User: A lone phenylalanine sits among the charged helical residues of this site on the NadR/Ttd14 AAA domain-containing protein from Lewinellaceae. What makes a minibinder suit it?
Target: MKILITGPESSGKSTLARRLAIALSGTYVPEFAREYLAERNGEYEREDLVAILRGQQNLERAAELSGRSPLVCDTGALVLYVWSQVKYGAAHPLITQAVAKMDYDHIFLCAPDLPWAPDPLREHSDPADRQAIFDRYVAVLEDFGLSYRVVAGEDRLGGVLRGVGK
Starting binder: QNKEELYKEAEKYLFKNPDKEKGRKVLKKILKLSKKDLAKFLKKVFKKLNDEIDDKIQENTLTIIAKVLADNNGDEIFEEIEKQ

Predicted complex (target, then binder):
Amino acid sequence: MKILITGPESSGKSTLARRLAIALSGTYVPEFAREYLAERNGEYEREDLVAILRGQQNLERAAELSGRSPLVCDTGALVLYVWSQVKYGAAHPLITQAVAKMDYDHIFLCAPDLPWAPDPLREHSDPADRQAIFDRYVAVLEDFGLSYRVVAGEDRLGGVLRGVGK
Amino acid sequence: QNKEELYKEAEKYLFKNPDKEKGRKVLKKILKLSKKDLAKFLKKVFKKLNDEIDDKIQENTLTIIAKVLADNNGDEIFEEIEKQ
Repeated sequence: MKILITGPESSGKSTLARRLAIALSGTYVPEFAREYLAERNGEYEREDLVAILRGQQNLERAAELSGRSPLVCDTGALVLYVWSQVKYGAAHPLITQAVAKMDYDHIFLCAPDLPWAPDPLREHSDPADRQAIFDRYVAVLEDFGLSYRVVAGEDRLGGVLRGVGK
Repeated sequence: QNKEELYKEAEKYLFKNPDKEKGRKVLKKILKLSKKDLAKFLKKVFKKLNDEIDDKIQENTLTIIAKVLADNNGDEIFEEIEKQ
């Protein structure tokens, strides 16, 4: 079983993904972009998003080979598609193809309804920006015909556990 | 450099004293020996990760592996792992 946790910045997705992986005795699959951008001091060009896609795919494949199921993925190709649209107006064909080929059993989209808090690693976590990014995720998921569930409110872990039949 | 010493050093930075930079460097040294040697070592690592209860070690090790494979044609290495 493979689960995607996605959503805008400051939506609590990484915390939720780690907690869900622990609760299911599965594997947390981290966001590769963090390692990639740290080596580049946060600087990147359009081509770097394809490199990040490869790294993320390698993370997911390595986690699969460990045999510890389920996989709870903190982002995937979908974040790179939304990122590409926002930054460059379009996604690289390899990123578009990867979104079309996503094979997650469950997709959870985190709503931007958590209280705002300063995050020194997230300079653009304005509430209005988060809602616009969330709306973009919804539009993209629907355009690709992907099934998903919105995760909101104070008991997000309970919501995702019910969503996977716990 | 002795293959066994490289494997022992890699296990140190993947499991005992996690270190992303040193772990990546040692995995790259094993890859310089051959794709087959790295694939054989990674199969051992994946078996050990299946039983690993420390989520931080698991995350650290998966991240090291993914970065090395992203930089060094990971598809060929994954294919070699599947052959073995």

Reply: The structures and binding outcomes here are computational estimates, and none has been measured. Each round alters the running best, initially the starting binder. Substituted residues are the binder's; the residues they contact are the target's.

User: Round one brings L49I, E52Q and F78Y. L49 grazes target S66 and R68, E52 has a backbone hydrogen bond to R68, and F78 rests against N58, R61 and L65. Is binding expected to rise or fall?

Reply: It is predicted to fall sharply. Y78 adds a hydrogen bond to N58's backbone, but binder positions 50 and 52 lose theirs to the target's S66–R68 stretch, which may cost more.

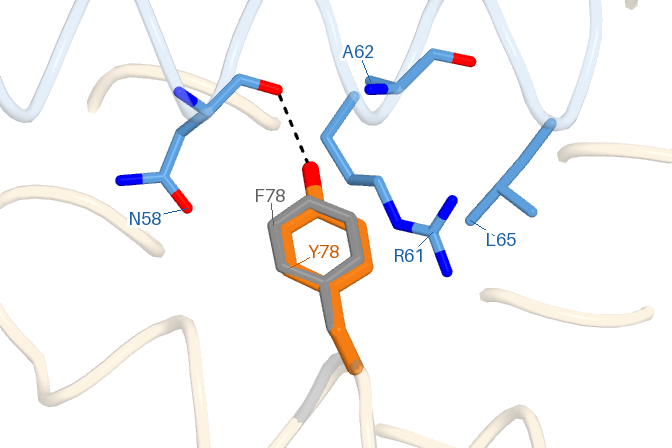
F78Y near target N58, R61 and L65, with the old side chain gray, the new orange and the target blue. These views use one predicted model apiece and draw its polar contacts as dashes; only those that persist from model to model count as bonds in the text.

User: Suppose helix 4 takes T63Q, A66Q and K67Y. T63 touches target E35, A66 nestles against F32, N58 and L59, and K67 meets F32 and pairs with E39. An upgrade?

Reply: No, a large predicted downgrade. Y67 hardly reaches the target, forfeiting the salt bridge. Q66 shifts toward G55 and may crowd a spot sized for alanine.

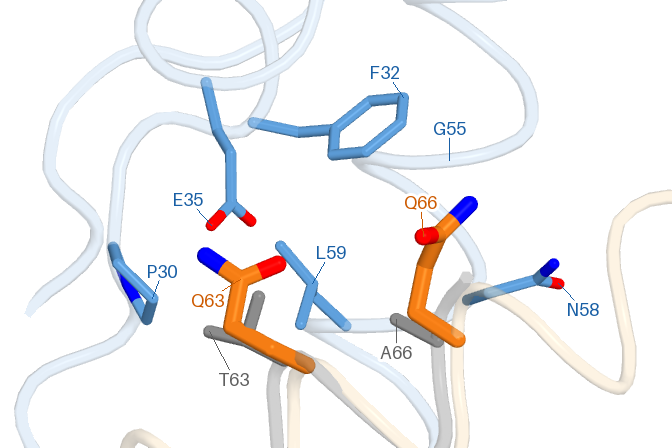
A66Q and T63Q near target P30, F32, E35 and L59.

User: Would L69R with E82Q improve the binder? L69 brushes target N58, and E82 forms a salt bridge with R61.

Reply: Probably not; it looks far worse, with no reliable binding arrangement predicted. Adding a positive charge and removing a negative one near target arginines could be responsible.

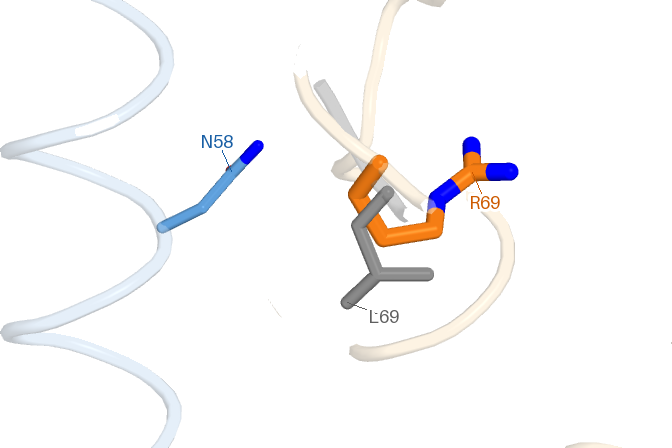
L69R beside target N58.

User: Are L69V, A70E and F78H predicted to strengthen binding? L69 and A70 only skim the area around target N58, while F78 covers N58, R61 and L65.

Reply: No, modelled binding weakens greatly. E70 and H78 both hydrogen-bond to N58, but H78 leaves L65, and polar gains may not repay that lost hydrophobic cover.

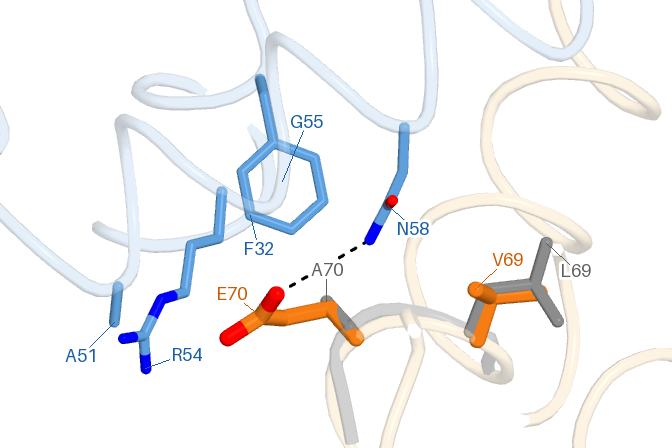
A70E and L69V near target R54, G55 and N58.

User: Which way do L49R, N50F and I53L move predicted binding? N50 hydrogen-bonds to the backbone of target S66 and G67; L49 and I53 graze R68.

Reply: Far down, most likely. F50 leans on S66 but cannot make those bonds, R49 and L53 find no stable partner, and binder E52 releases R68. This edge seems to depend on hydrogen bonds.

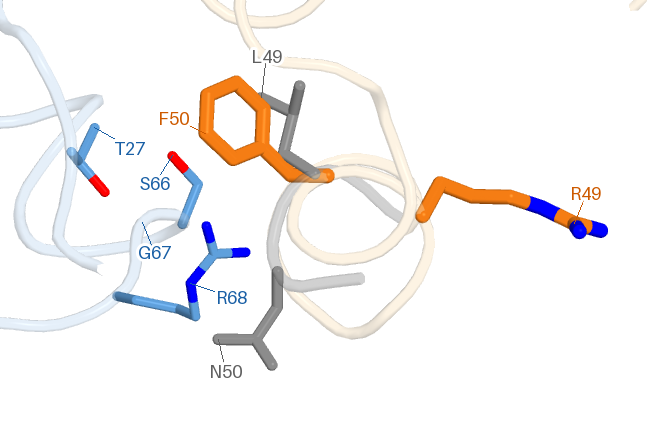
N50F and L49R near target S66, G67 and R68.

User: Are Q58I, K67I and Q84L an upgrade? Q58 skims target T27 and R68, K67 contacts F32 and E39, and Q84 has no lasting contact.

Reply: More of a predicted wash, so they are dropped. I67 lies against F32 and E35, perhaps making up for the lost salt bridge. The other two contribute little contact.

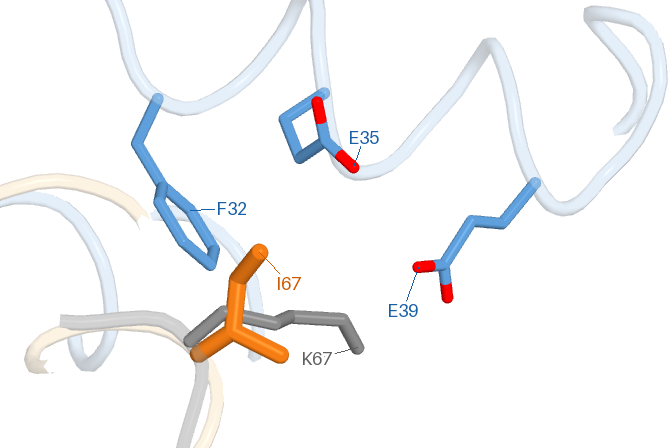
K67I near target F32, E35 and E39.

User: Would F46M, I53M and A66E help? F46 in helix 3 covers target A62 and L65, I53 brushes R68, and A66 faces F32, N58 and L59.

Reply: Probably not; the prediction is much worse. M46 slips from A62 toward S66. E66 puts a charge beside hydrophobic F32 and L59, plausibly disturbing binder T63 and K67, which both lose packing.

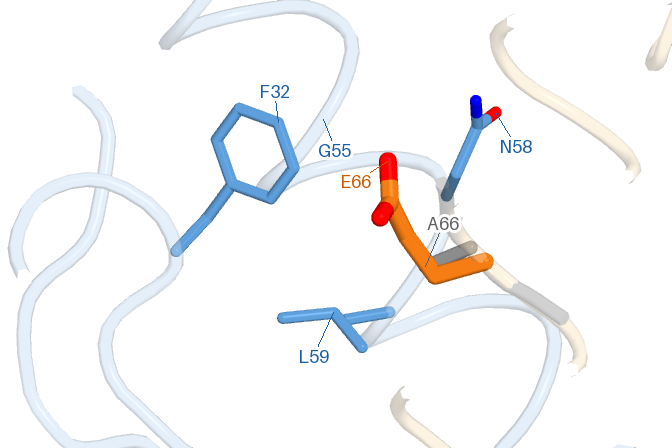
A66E among target F32, G55, N58 and L59.

User: Are Q58V and K67F expected to give stronger binding? Q58 is marginal near target T27, and K67 has its F32 contact and E39 salt bridge.

Reply: Yes, stronger binding is predicted, and this becomes the running best. F67 spreads across F32, E35, Y36 and E39, while binder R24 gains a salt bridge to E35 and binder D55 one to R68. A ring likely suits the aromatic F32–Y36 patch, though V58 may share the credit.

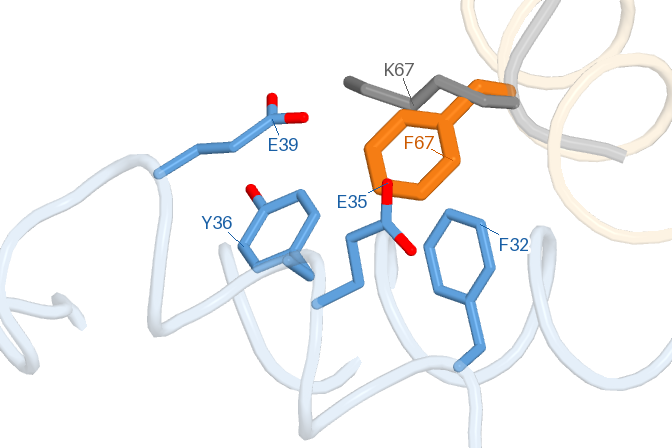
K67F near target F32, E35, Y36 and E39.

User: Are T63L, F67I and I77V predicted to raise or lower binding? T63 now skims target P30, E35 and L59, F67 spans the aromatic patch, and I77 has no regular partner.

Reply: Neither, most likely, so the running best stays. I67 gives up Y36 and E39, while L63 settles against P30 and L59. These effects may cancel.

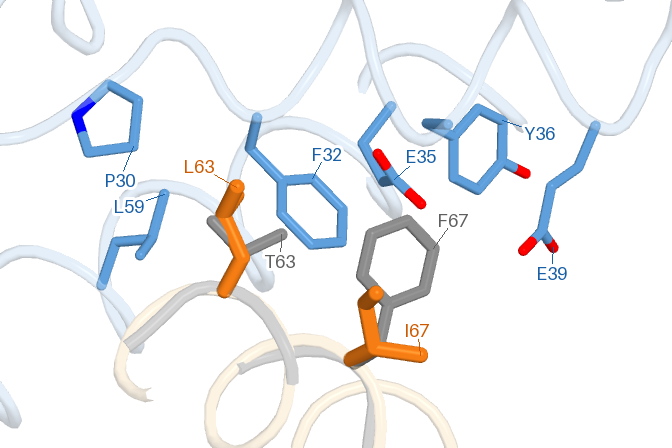
F67I and T63L near target P30, F32, Y36 and L59.

User: Suppose K20V and F78M go in. K20 in helix 2 pairs with target E35, and F78 in helix 5 covers N58, R61, A62 and L65. An upgrade?

Reply: No, a steep predicted downgrade. V20 loses the target, binder R24 also leaves E35, and M78 keeps only R61 and L65. Lost charge pairing and reduced coverage could both matter.

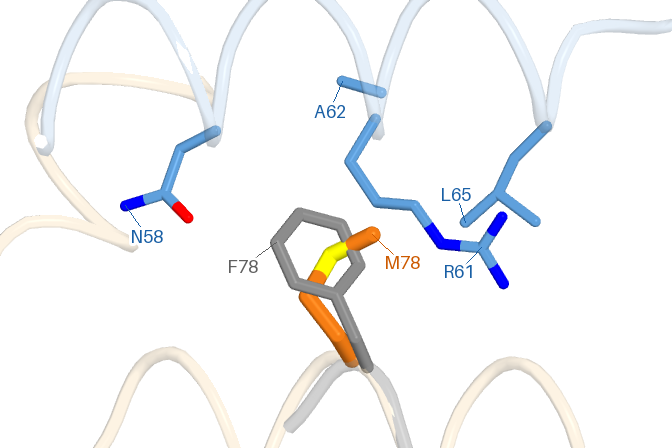
F78M near target N58, R61, A62 and L65.

User: Would F46T, A66V and F78Y make a better binder? Both phenylalanines lie against target A62 and L65, and A66 sits by F32 and L59.

Reply: Probably not; it looks far worse. T46 loses A62, Y78 trades L65 for a hydrogen bond to N58's backbone, and V66 adds bulk near G55. Poorer hydrophobic fit is a possible cause.

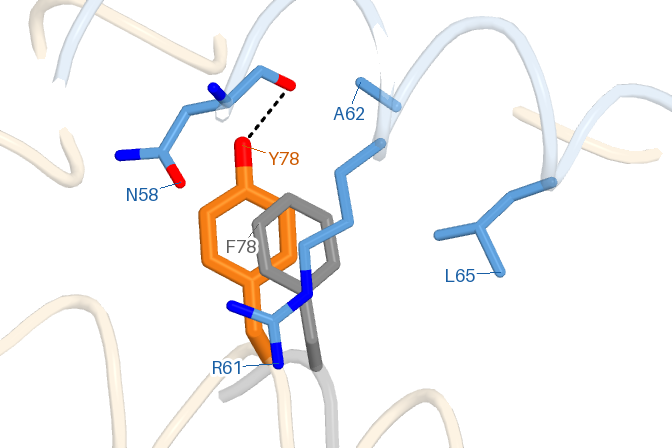
F78Y near target N58, R61, A62 and L65.

User: Do D55E, L62R and A66N strengthen modelled binding? D55 pairs with target R68, L62 lies over A62 and A63, and A66 meets F32, N58 and L59.

Reply: No, predicted binding weakens drastically, and no dependable placement emerges. Helix 4's close-fitting nonpolar face probably accommodates arginine and asparagine poorly.

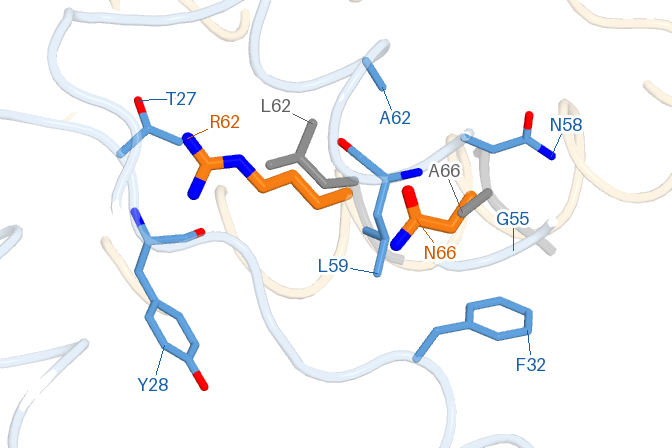
L62R and A66N, laid onto the earlier design's pose, near target F32, L59 and A62.

User: Would L69V, A70S and D75E be expected to raise or lower binding? L69 and A70 brush target N58, and D75 just reaches R61.

Reply: Raise it, most likely, and all three join the running best. S70 and E75 hydrogen-bond to N58, E75 forms a salt bridge with R54, and binder N73 also bonds to R54. V69 remains peripheral. Unlike in round four, this polar network forms with F78 intact, which may be why it helps.

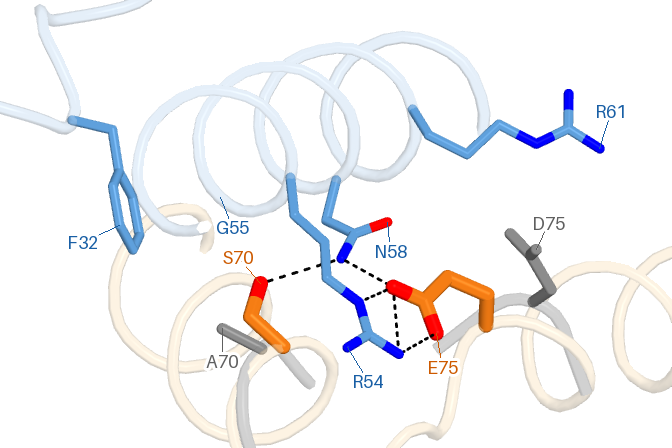
A70S and D75E near target R54, N58 and R61.

User: Are N50H and F67R an upgrade? N50 now only grazes target S66 through R68, and F67 rests on F32, E35 and Y36.

Reply: No, a predicted downgrade. H50 meets S66 and G67, and R67 pairs with E39 but leaves E35 and Y36. Binder L49 and N73 also lose hydrogen bonds. The salt bridge seemingly cannot cover these losses.

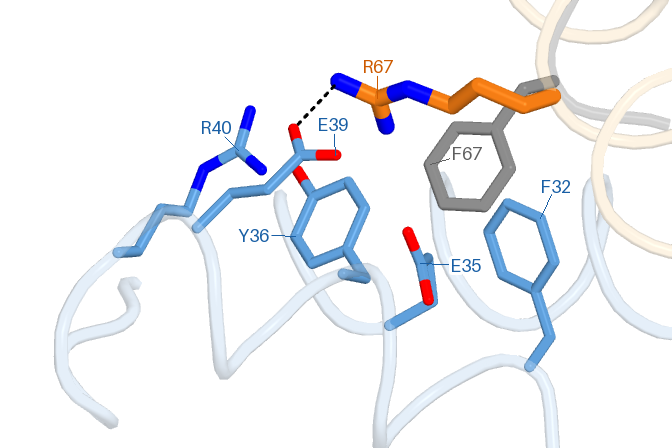
F67R near target F32, Y36 and E39.

User: Would L49Y, L62F and F67W improve things? L49 has a backbone hydrogen bond to target R68, L62 covers A62 and A63, and F67 occupies the aromatic patch.

Reply: Probably not; it looks far worse. F62 extends to S66 and W67 to E39, but Y49 disengages, binder F46 loses A62 and S66, and binder E52 releases R68. The larger rings may displace helix 3.

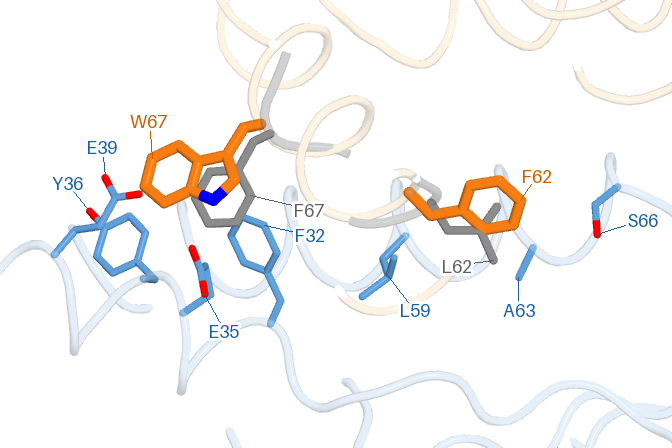
F67W and L62F near target F32, Y36, A63 and S66.

User: Which design is best overall?

Reply: The one from round thirteen, carrying Q58V, K67F, L69V, A70S and D75E. It is predicted to bind far better than the start, with a confidently modelled interface.
Final binder: QNKEELYKEAEKYLFKNPDKEKGRKVLKKILKLSKKDLAKFLKKVFKKLNDEIDDKIVENTLTIIAFVVSDNNGEEIFEEIEKQ

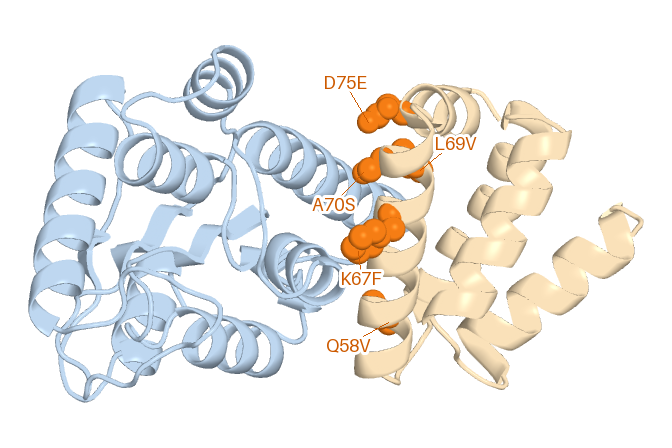
The final complex, with the target pale blue, the binder pale orange and side chains changed from the start as orange spheres.

User: What does this target want from a binder?

Reply: The predictions favor a hydrophobic center: small A66 against target F32 and L59, L62 over target A62 and A63, and F46 and F78 around target L65. Binder position 67 suits phenylalanine against target F32 and Y36, though isoleucine appears tolerable.

Around that center, they favor complementary charges: binder K20 and R24 for target E35 and E39, and binder E59, E75 and E82 for target R18, R54 and R61. Binder S70 and E75 hydrogen-bond to target N58, while binder L49 and E52 hold target R68 through backbone bonds.

They argue against enlarging binder positions 62 or 66, replacing F46 or F78, and removing the charge of K20 or E82. Because substitutions always come in groups here, each single-position preference remains an inference.